# Substitutions in a minibinder against a Spirosoma response regulator

The starting design was an 89-residue helical minibinder, and its target was a response regulator transcription factor from Spirosoma, possibly just one domain of the protein. All structures and effects described here were computed rather than measured, and real binding may differ.

Target sequence: MATQILLIEDDVQMRENVAELLTLQGFQVETATNGREGISQALVHSPDLILCDIMMPEVSGYQVLEVVRSNRLISKVPFIFLTAKSDPTDLRRGMELGADDYLTKPFTLQNLLNTIESQLK

Starting binder sequence: MSEEERYRVAEIIEALEELLKEVKEEETREIIREAIRILRSGPDEILFGDNLVVFLQAMVLLHGQPDTPVKRRAIRQLEALKRYLRRRR

A model of the two together, with the target as the first chain:
Amino acid sequence: MATQILLIEDDVQMRENVAELLTLQGFQVETATNGREGISQALVHSPDLILCDIMMPEVSGYQVLEVVRSNRLISKVPFIFLTAKSDPTDLRRGMELGADDYLTKPFTLQNLLNTIESQLK
Amino acid sequence: MSEEERYRVAEIIEALEELLKEVKEEETREIIREAIRILRSGPDEILFGDNLVVFLQAMVLLHGQPDTPVKRRAIRQLEALKRYLRRRR
Repeated sequence: MATQILLIEDDVQMRENVAELLTLQGFQVETATNGREGISQALVHSPDLILCDIMMPEVSGYQVLEVVRSNRLISKVPFIFLTAKSDPTDLRRGMELGADDYLTKPFTLQNLLNTIESQLK
Repeated sequence: MSEEERYRVAEIIEALEELLKEVKEEETREIIREAIRILRSGPDEILFGDNLVVFLQAMVLLHGQPDTPVKRRAIRQLEALKRYLRRRR
């Protein structure tokens, strides 16, 4: 069965292009356009991995992570942040909240695949 | 290809060439160079083989760059090109 990824990204172009890239690589991809939808889709689909942008209106990636980690059904799903910032303070915050890894924009397909694969082993 | 489409492709190539001046990673640079090569061959070439993956990677890389006039111009033209290609699929 194909690995199921949930992509939570509010930017239409980033969401569509990343989802298409991952689909072409053989993943089964579900998308969410905001953090609230992302939480709902995580519960419905029980994905094998979550990719989530940090900076989103209303419900940030940090808030999504907090909800995911507090829900027993999905609390252990690998969670990777997508971030524009590589500031060590921001990286520490994400890891302290329980993120498994992060991926700094801009990233290549190979960067994305390596990060995903390292969390699925 | 119309004169407007040629101008659009030329603007995309210019933006990608500017991006090459900023990018240090050789693997990333090769992706950008291949995207330029495909565009120079003709935008319909994007639809063949693994060229779509190269094109999508270039779009994702460009989107991840700092918000500059060069980036905004390139994204606008890439979005227009993507709509053109959807009609050709």

The binder sat on the target mainly through its fourth helix. Along it, Leu52 and Val53 rested on target Leu24, Leu56 on Asn17, Glu20 and Leu21, Met59 on Asn17, and Val60 on Met14, Asn17 and Phe107. Binder Gln57 touched target Leu21 and Leu109 and hydrogen-bonded to the Leu109 backbone, while His63 lay against Asp11 and Met14, hydrogen-bonding to the former.

From the binder's fifth helix, Glu79 and Lys82 hydrogen-bonded to target Gln13 and Asn17 respectively, and Arg86 formed a salt bridge with Glu16. Ile31, in the second helix, touched target Thr108.

Each step was compared with the baseline, the best design up to that point.

## Step 1: Val60Ile

Val60Ile was predicted to leave binding about the same. The longer side chain kept valine's contacts with target Met14, Asn17 and Phe107 and also reached Val18. Elsewhere, binder Val53 gained target Leu21, Lys82 paired with Glu20, and Arg86 switched from Glu16 to Glu20. This largely hydrophobic patch apparently had room for another carbon without rewarding it, and valine stayed.

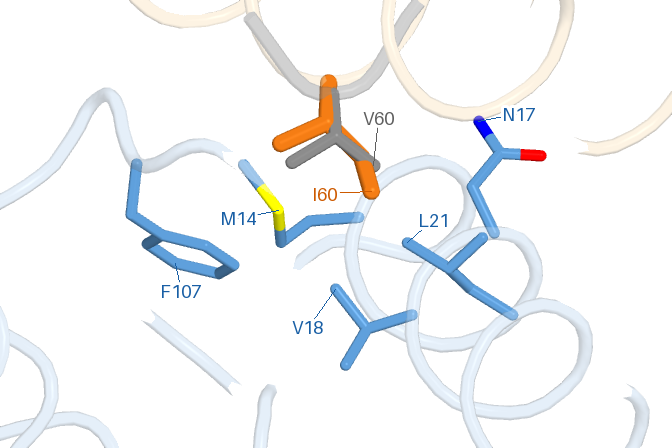
Val60Ile with target Met14, Asn17, Val18, Leu21 and Phe107; close-ups show the old side chain in gray, the new one in orange and target residues in blue. Throughout, dashed lines are the polar contacts of just the one model drawn; the discussion ignores those that don't recur across predictions.

## Step 2: Gln57Phe

Gln57Phe was predicted to impair binding severely. Glutamine had fitted against target Leu21 and Leu109 while bonding to the backbone, but the variant could not be placed on the target reliably. A rigid ring with no hydrogen-bonding group may have suited this spot poorly, despite the leucines around it. The substitution was dropped.

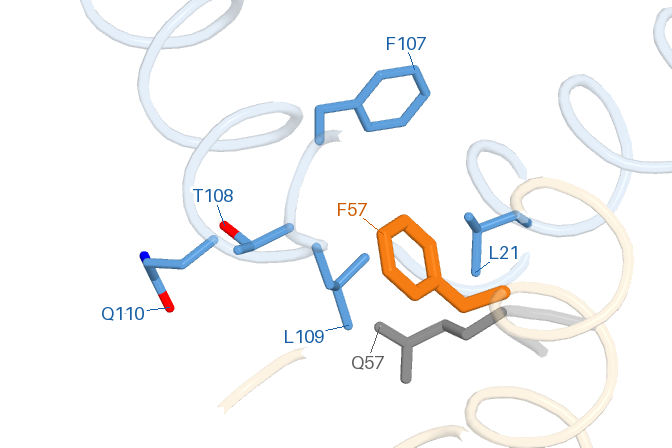
Gln57Phe with target Leu21, Phe107, Thr108, Leu109 and Gln110.

## Step 3: Leu56Lys

Leu56Lys was predicted to impair binding greatly. Leucine had covered target Asn17, Glu20 and Leu21, whereas lysine yielded no dependable model of the complex. Although Glu20 offered an opposite charge, burying a charged group in place of a hydrophobic one probably cost more than pairing could repay. Leucine was retained.

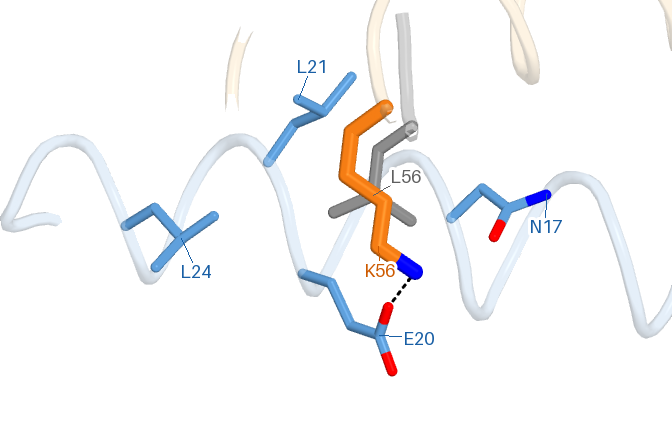
Leu56Lys with target Asn17, Glu20, Leu21 and Leu24.

## Step 4: Gln57Lys

With Gln57Lys, binding was predicted to be sharply impaired. The binder's position became uncertain, so no new contacts could be assigned. Lysine can donate hydrogen bonds, but its charge was plausibly unwelcome between target Leu21 and Leu109, where the neutral amide had sat. The baseline kept glutamine.

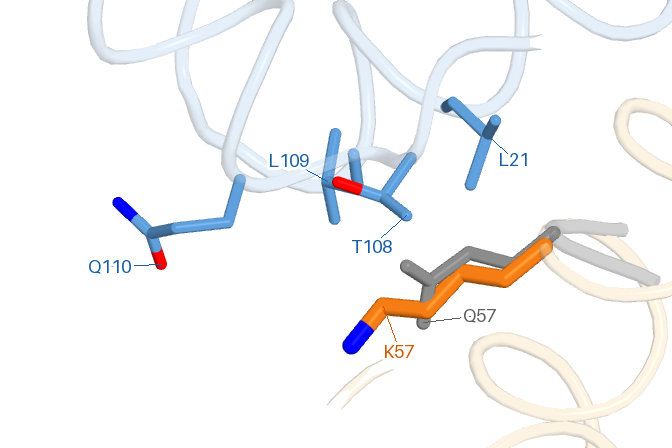
Gln57Lys, with the variant laid onto the earlier design's pose, beside target Leu21, Thr108, Leu109 and Gln110.

## Step 5: His63Leu

His63Leu was predicted to improve binding greatly. Leucine gave up histidine's contact and hydrogen bond with target Asp11, stayed on Met14, and reached Gln13 and Asn17. Binder Lys82 gained a hydrogen bond to Gln13 as Glu79 lost its own, and Gln57 lost its bond to the target backbone.

The likely lesson was that a hydrophobic side chain fitted against methionine and the neighboring helix surface can be worth more than a hydrogen bond, for which water competes. This variant became the baseline.

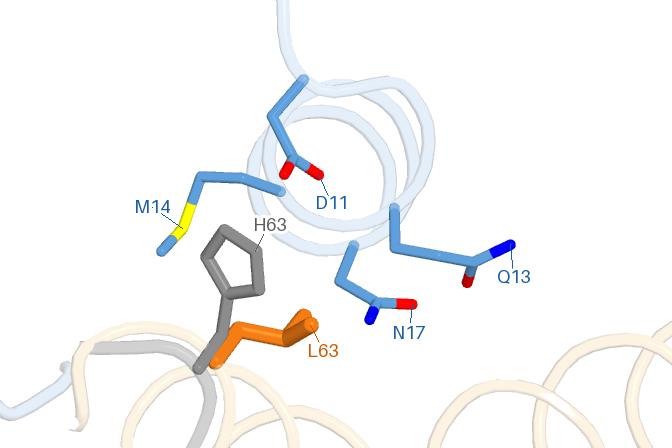
His63Leu with target Asp11, Gln13, Met14 and Asn17.

## Step 6: Lys82Tyr

Lys82Tyr was predicted to impair binding strongly. In the new baseline, this fifth-helix lysine hydrogen-bonded to target Gln13 and Asn17 and formed a salt bridge with Glu16. Tyrosine instead leaned on Glu16 and hydrogen-bonded to Glu20. Binder Gln57 regained its backbone bond but left target Leu21, and Val53 left Leu24. A neutral ring seemed a poor replacement for a flexible, positive group serving several polar partners, and lysine remained.

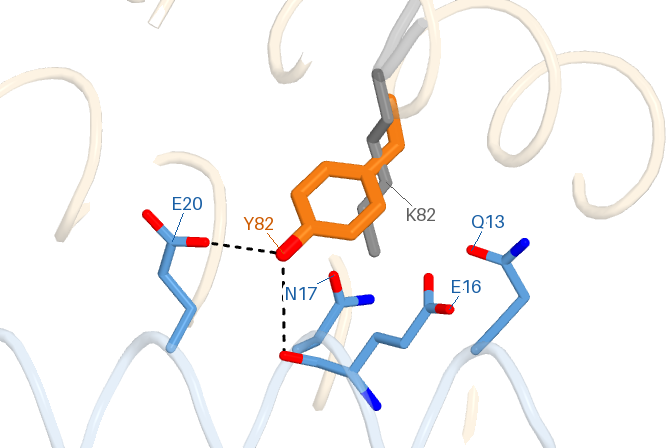
Lys82Tyr with target Gln13, Glu16, Asn17 and Glu20.

## Step 7: Glu79Thr

Glu79Thr was predicted to have little effect on binding. Glutamate now only grazed target Gln13, and threonine made a hydrogen bond to it. Such a bond at the interface edge may merely replace one to water. The baseline was unchanged.

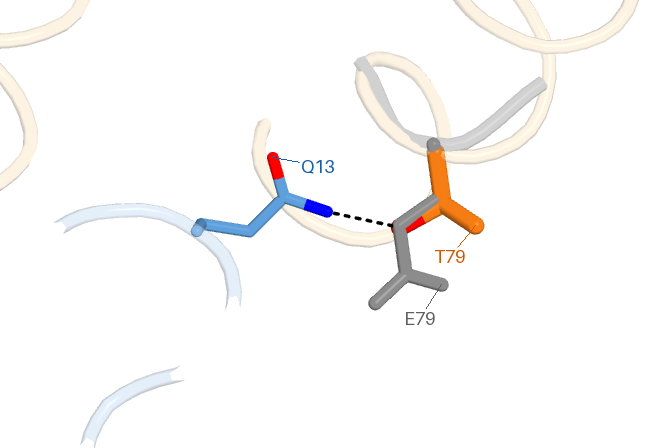
Glu79Thr with target Gln13.

## Step 8: Arg86Val

Predicted binding was essentially unchanged by Arg86Val. The arginine's original salt bridge was no longer a stable feature of the baseline, and valine made no lasting contact either, so there was probably little to lose. Binder Leu61 also came away from target Thr108. The substitution was not carried forward.

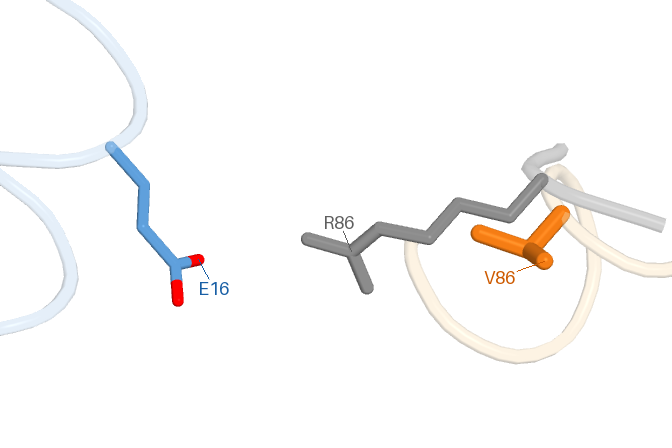
Arg86Val with target Glu16.

## Step 9: Glu79Arg

Glu79Arg was predicted neither to improve nor to impair binding appreciably. Like glutamate, arginine only brushed target Gln13. Tolerance of a charge reversal suggested that this position mostly faced solvent, and glutamate was left in place.

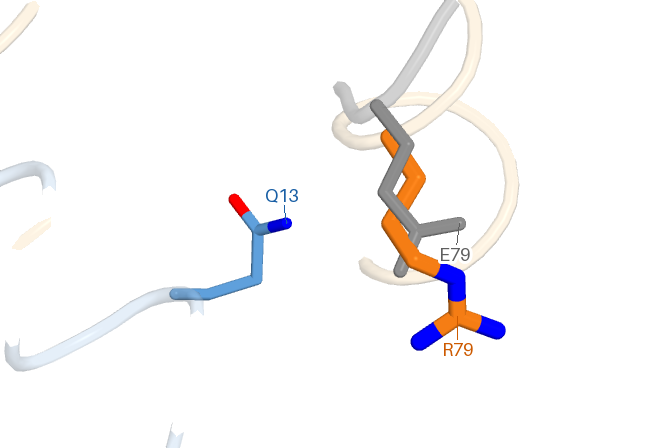
Glu79Arg with target Gln13.

## Step 10: Leu56Val

Leu56Val was predicted to impair binding. Valine touched the same target residues, Asn17, Glu20 and Leu21, but binder Lys82 lost its hydrogen bond to Asn17. Being shorter and less favorable in a helix, valine may have filled the space less well. Together with the lysine result, this suggested that both size and hydrophobicity mattered, and Leu56 was kept.

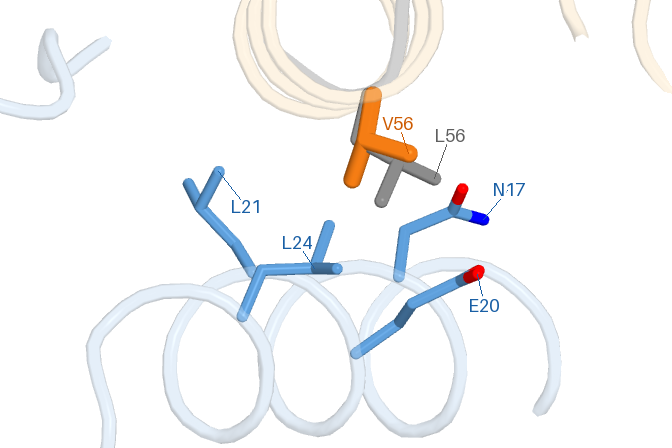
Leu56Val with target Asn17, Glu20, Leu21 and Leu24.

## Step 11: Glu79Asp

Glu79Asp left predicted binding much as it was. Aspartate turned glutamate's glancing contact with target Gln13 into a hydrogen bond. As with threonine, the bond brought no evident benefit, and the substitution was set aside.

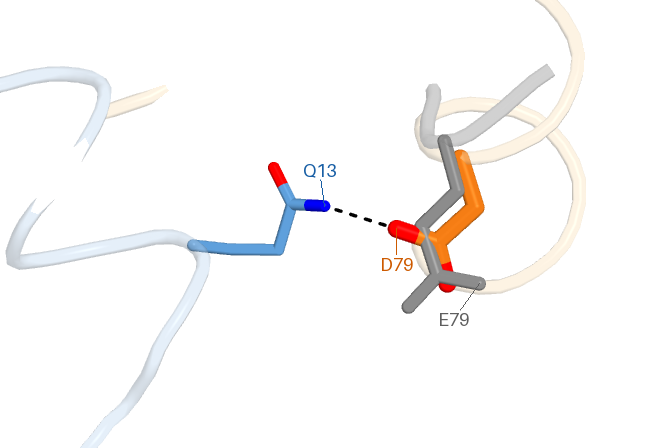
Glu79Asp with target Gln13.

## Step 12: Leu61Gln

Leu61Gln was predicted to improve binding. This fourth-helix leucine had rested on target Thr108, and glutamine instead hydrogen-bonded to the backbone of Phe107 in the same loop. Binder Val60 lost contact with target Asn17 and Val18. Loops often leave backbone groups available for bonding, which may explain why an amide suited this spot. The baseline became Leu61Gln/His63Leu.

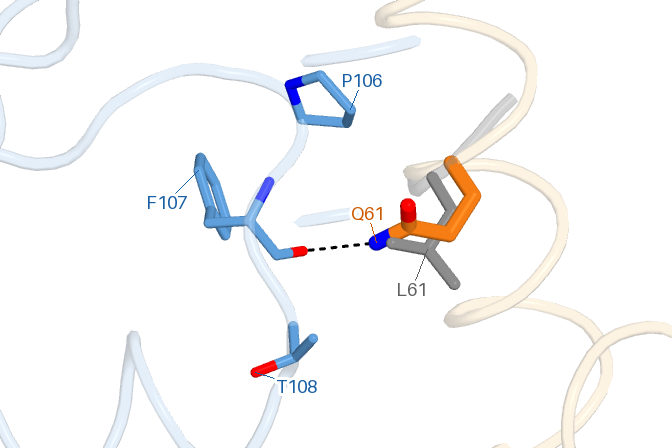
Leu61Gln with target Pro106, Phe107 and Thr108.

## Step 13: Ala80Gln

For Ala80Gln, binding was predicted to be heavily impaired. Neither side chain at this fifth-helix position had a consistent target contact, so direct contacts did not explain the result. However, binder Gln61 lost its backbone bond, Val53 left target Leu24 and Gln57 left Leu21, while Glu27 gained Thr108 and Met59 and Val60 gained Asn17. The larger residue may have disturbed the binder's own packing. Alanine stayed.

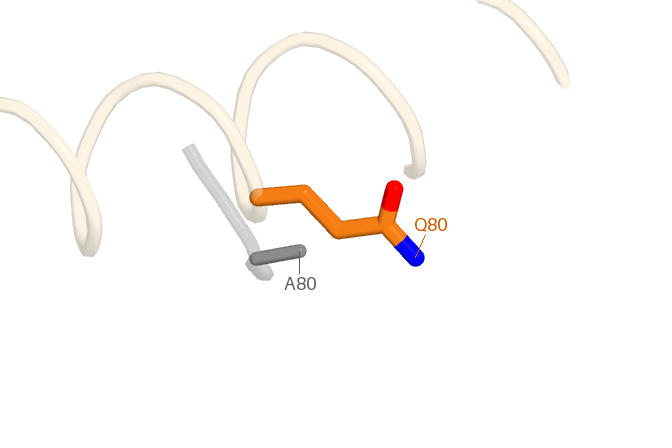
Ala80Gln, with the old binder laid onto the new pose and no target residue close enough to be drawn.

## Step 14: Glu25Asp

Glu25Asp was predicted to impair binding substantially. This binder loop residue had only skimmed target Thr108, and aspartate made no persistent contact, a difference too small to explain the outcome. Elsewhere, binder Lys82 lost its bonds to target Gln13 and Glu16, and Leu56 left Asn17, while Glu27 gained Thr108 and Met59 and Val60 gained Asn17. The effect was possibly indirect, through a shift in how the binder sat. Glutamate was retained.

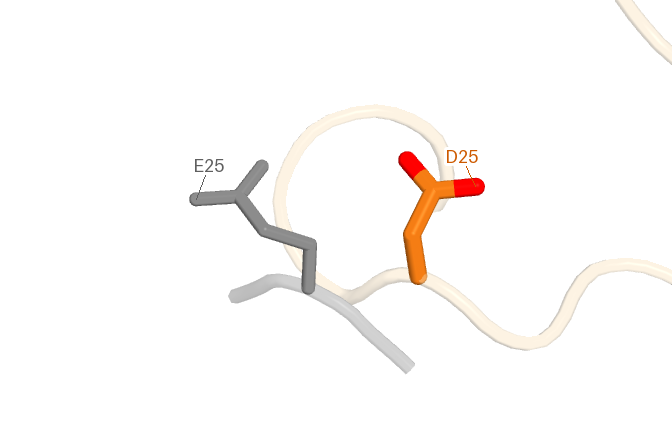
Glu25Asp, with the old binder laid onto the new pose and no target residue close enough to be drawn.

## Step 15: Gln57Leu

Gln57Leu was predicted to impair binding severely. Leucine touched target Leu21 and Leu109 just as glutamine had, and the baseline already lacked this position's backbone bond, so the contacts gave no explanation. Since phenylalanine and lysine had also fared badly, the site may have favored glutamine's particular combination of slender shape and neutral polarity. It was left in place.

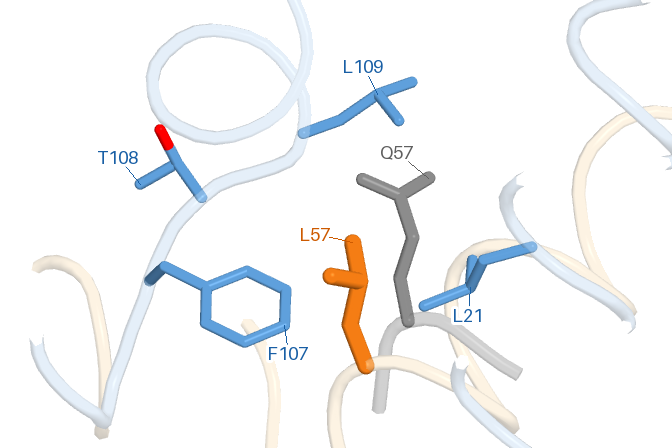
Gln57Leu with target Leu21, Phe107, Thr108 and Leu109.

## Step 16: Gly64Leu

Gly64Leu was predicted to impair binding. Glycine, in the fourth helix, had lain just within reach of target Met14 and Pro106, whereas leucine pressed against Met14, Lys105 and Phe107. The added bulk may have crowded a place where the helix approached the target loop closely. Glycine was kept.

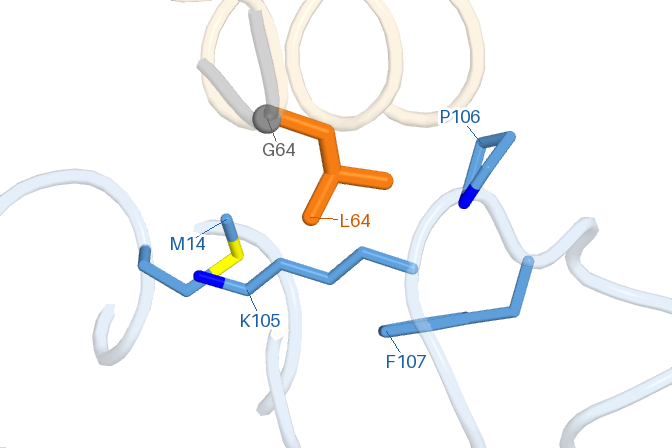
Gly64Leu with target Met14, Lys105, Pro106 and Phe107.

## Step 17: Lys82Ile

Lys82Ile was predicted to impair binding greatly, and no reliable arrangement of the complex emerged. Isoleucine could supply neither lysine's hydrogen bonds to target Gln13 and Asn17 nor its salt bridge with Glu16. Like the tyrosine result, this pointed to a need for a positive hydrogen-bond donor, and the substitution was discarded.

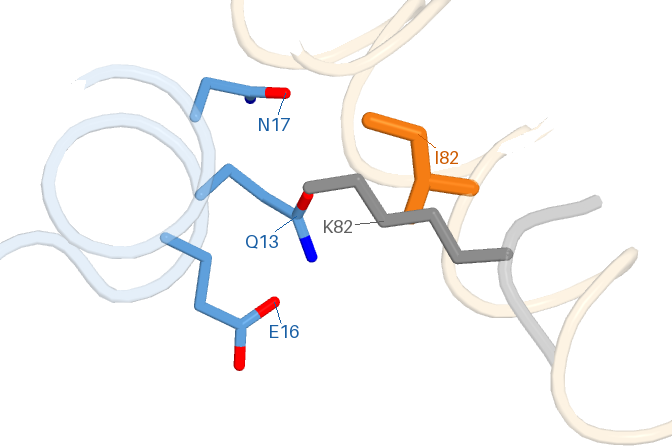
Lys82Ile, with the variant laid onto the earlier design's pose, beside target Gln13, Glu16 and Asn17.

## The final design

The best design was Leu61Gln/His63Leu, which was predicted to bind far better than the start and had a confidently modelled interface.

Final binder sequence: MSEEERYRVAEIIEALEELLKEVKEEETREIIREAIRILRSGPDEILFGDNLVVFLQAMVQLLGQPDTPVKRRAIRQLEALKRYLRRRR

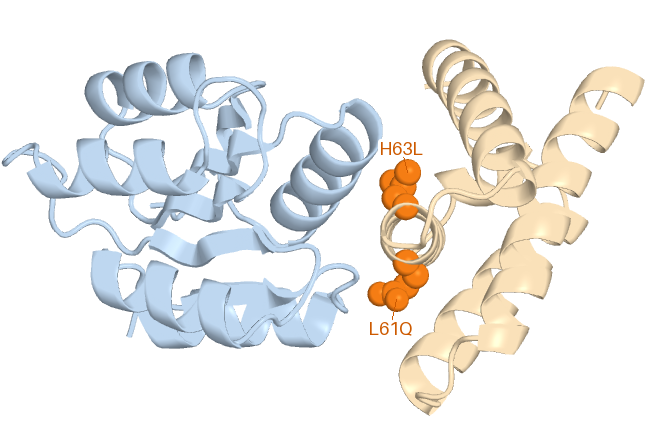
The whole final complex, with the target in pale blue, the binder in pale orange and the side chains that differ from the start as orange spheres.

## What this target wanted from a binder

The predictions favored a hydrophobic stripe along the binder's fourth helix: Leu52 and Val53 on target Leu24, a full-sized Leu56 on Asn17, Glu20 and Leu21, valine or isoleucine at position 60 on Met14 and Phe107, and Leu63 on Gln13 and Met14.

Beside that stripe, they favored neutral amides, with binder Gln57 against target Leu21 and Leu109 and Gln61 bonding to the Phe107 backbone. The polar patch of target Gln13, Glu16 and Asn17 was best served by the positive charge of binder Lys82. Binder Leu78 on Gln13 and Arg89 paired with Glu20 completed the interface, though neither was varied.

Binder positions 79 and 86 tolerated the substitutions tried without gaining from them. The predictions argued against charge at 56 or 57, hydrophobic replacements at 57, loss of the lysine at 82, a shorter side chain at 56 and bulk at 64. They also favored keeping Ala80 and Glu25, which mattered despite having little or no contact with the target.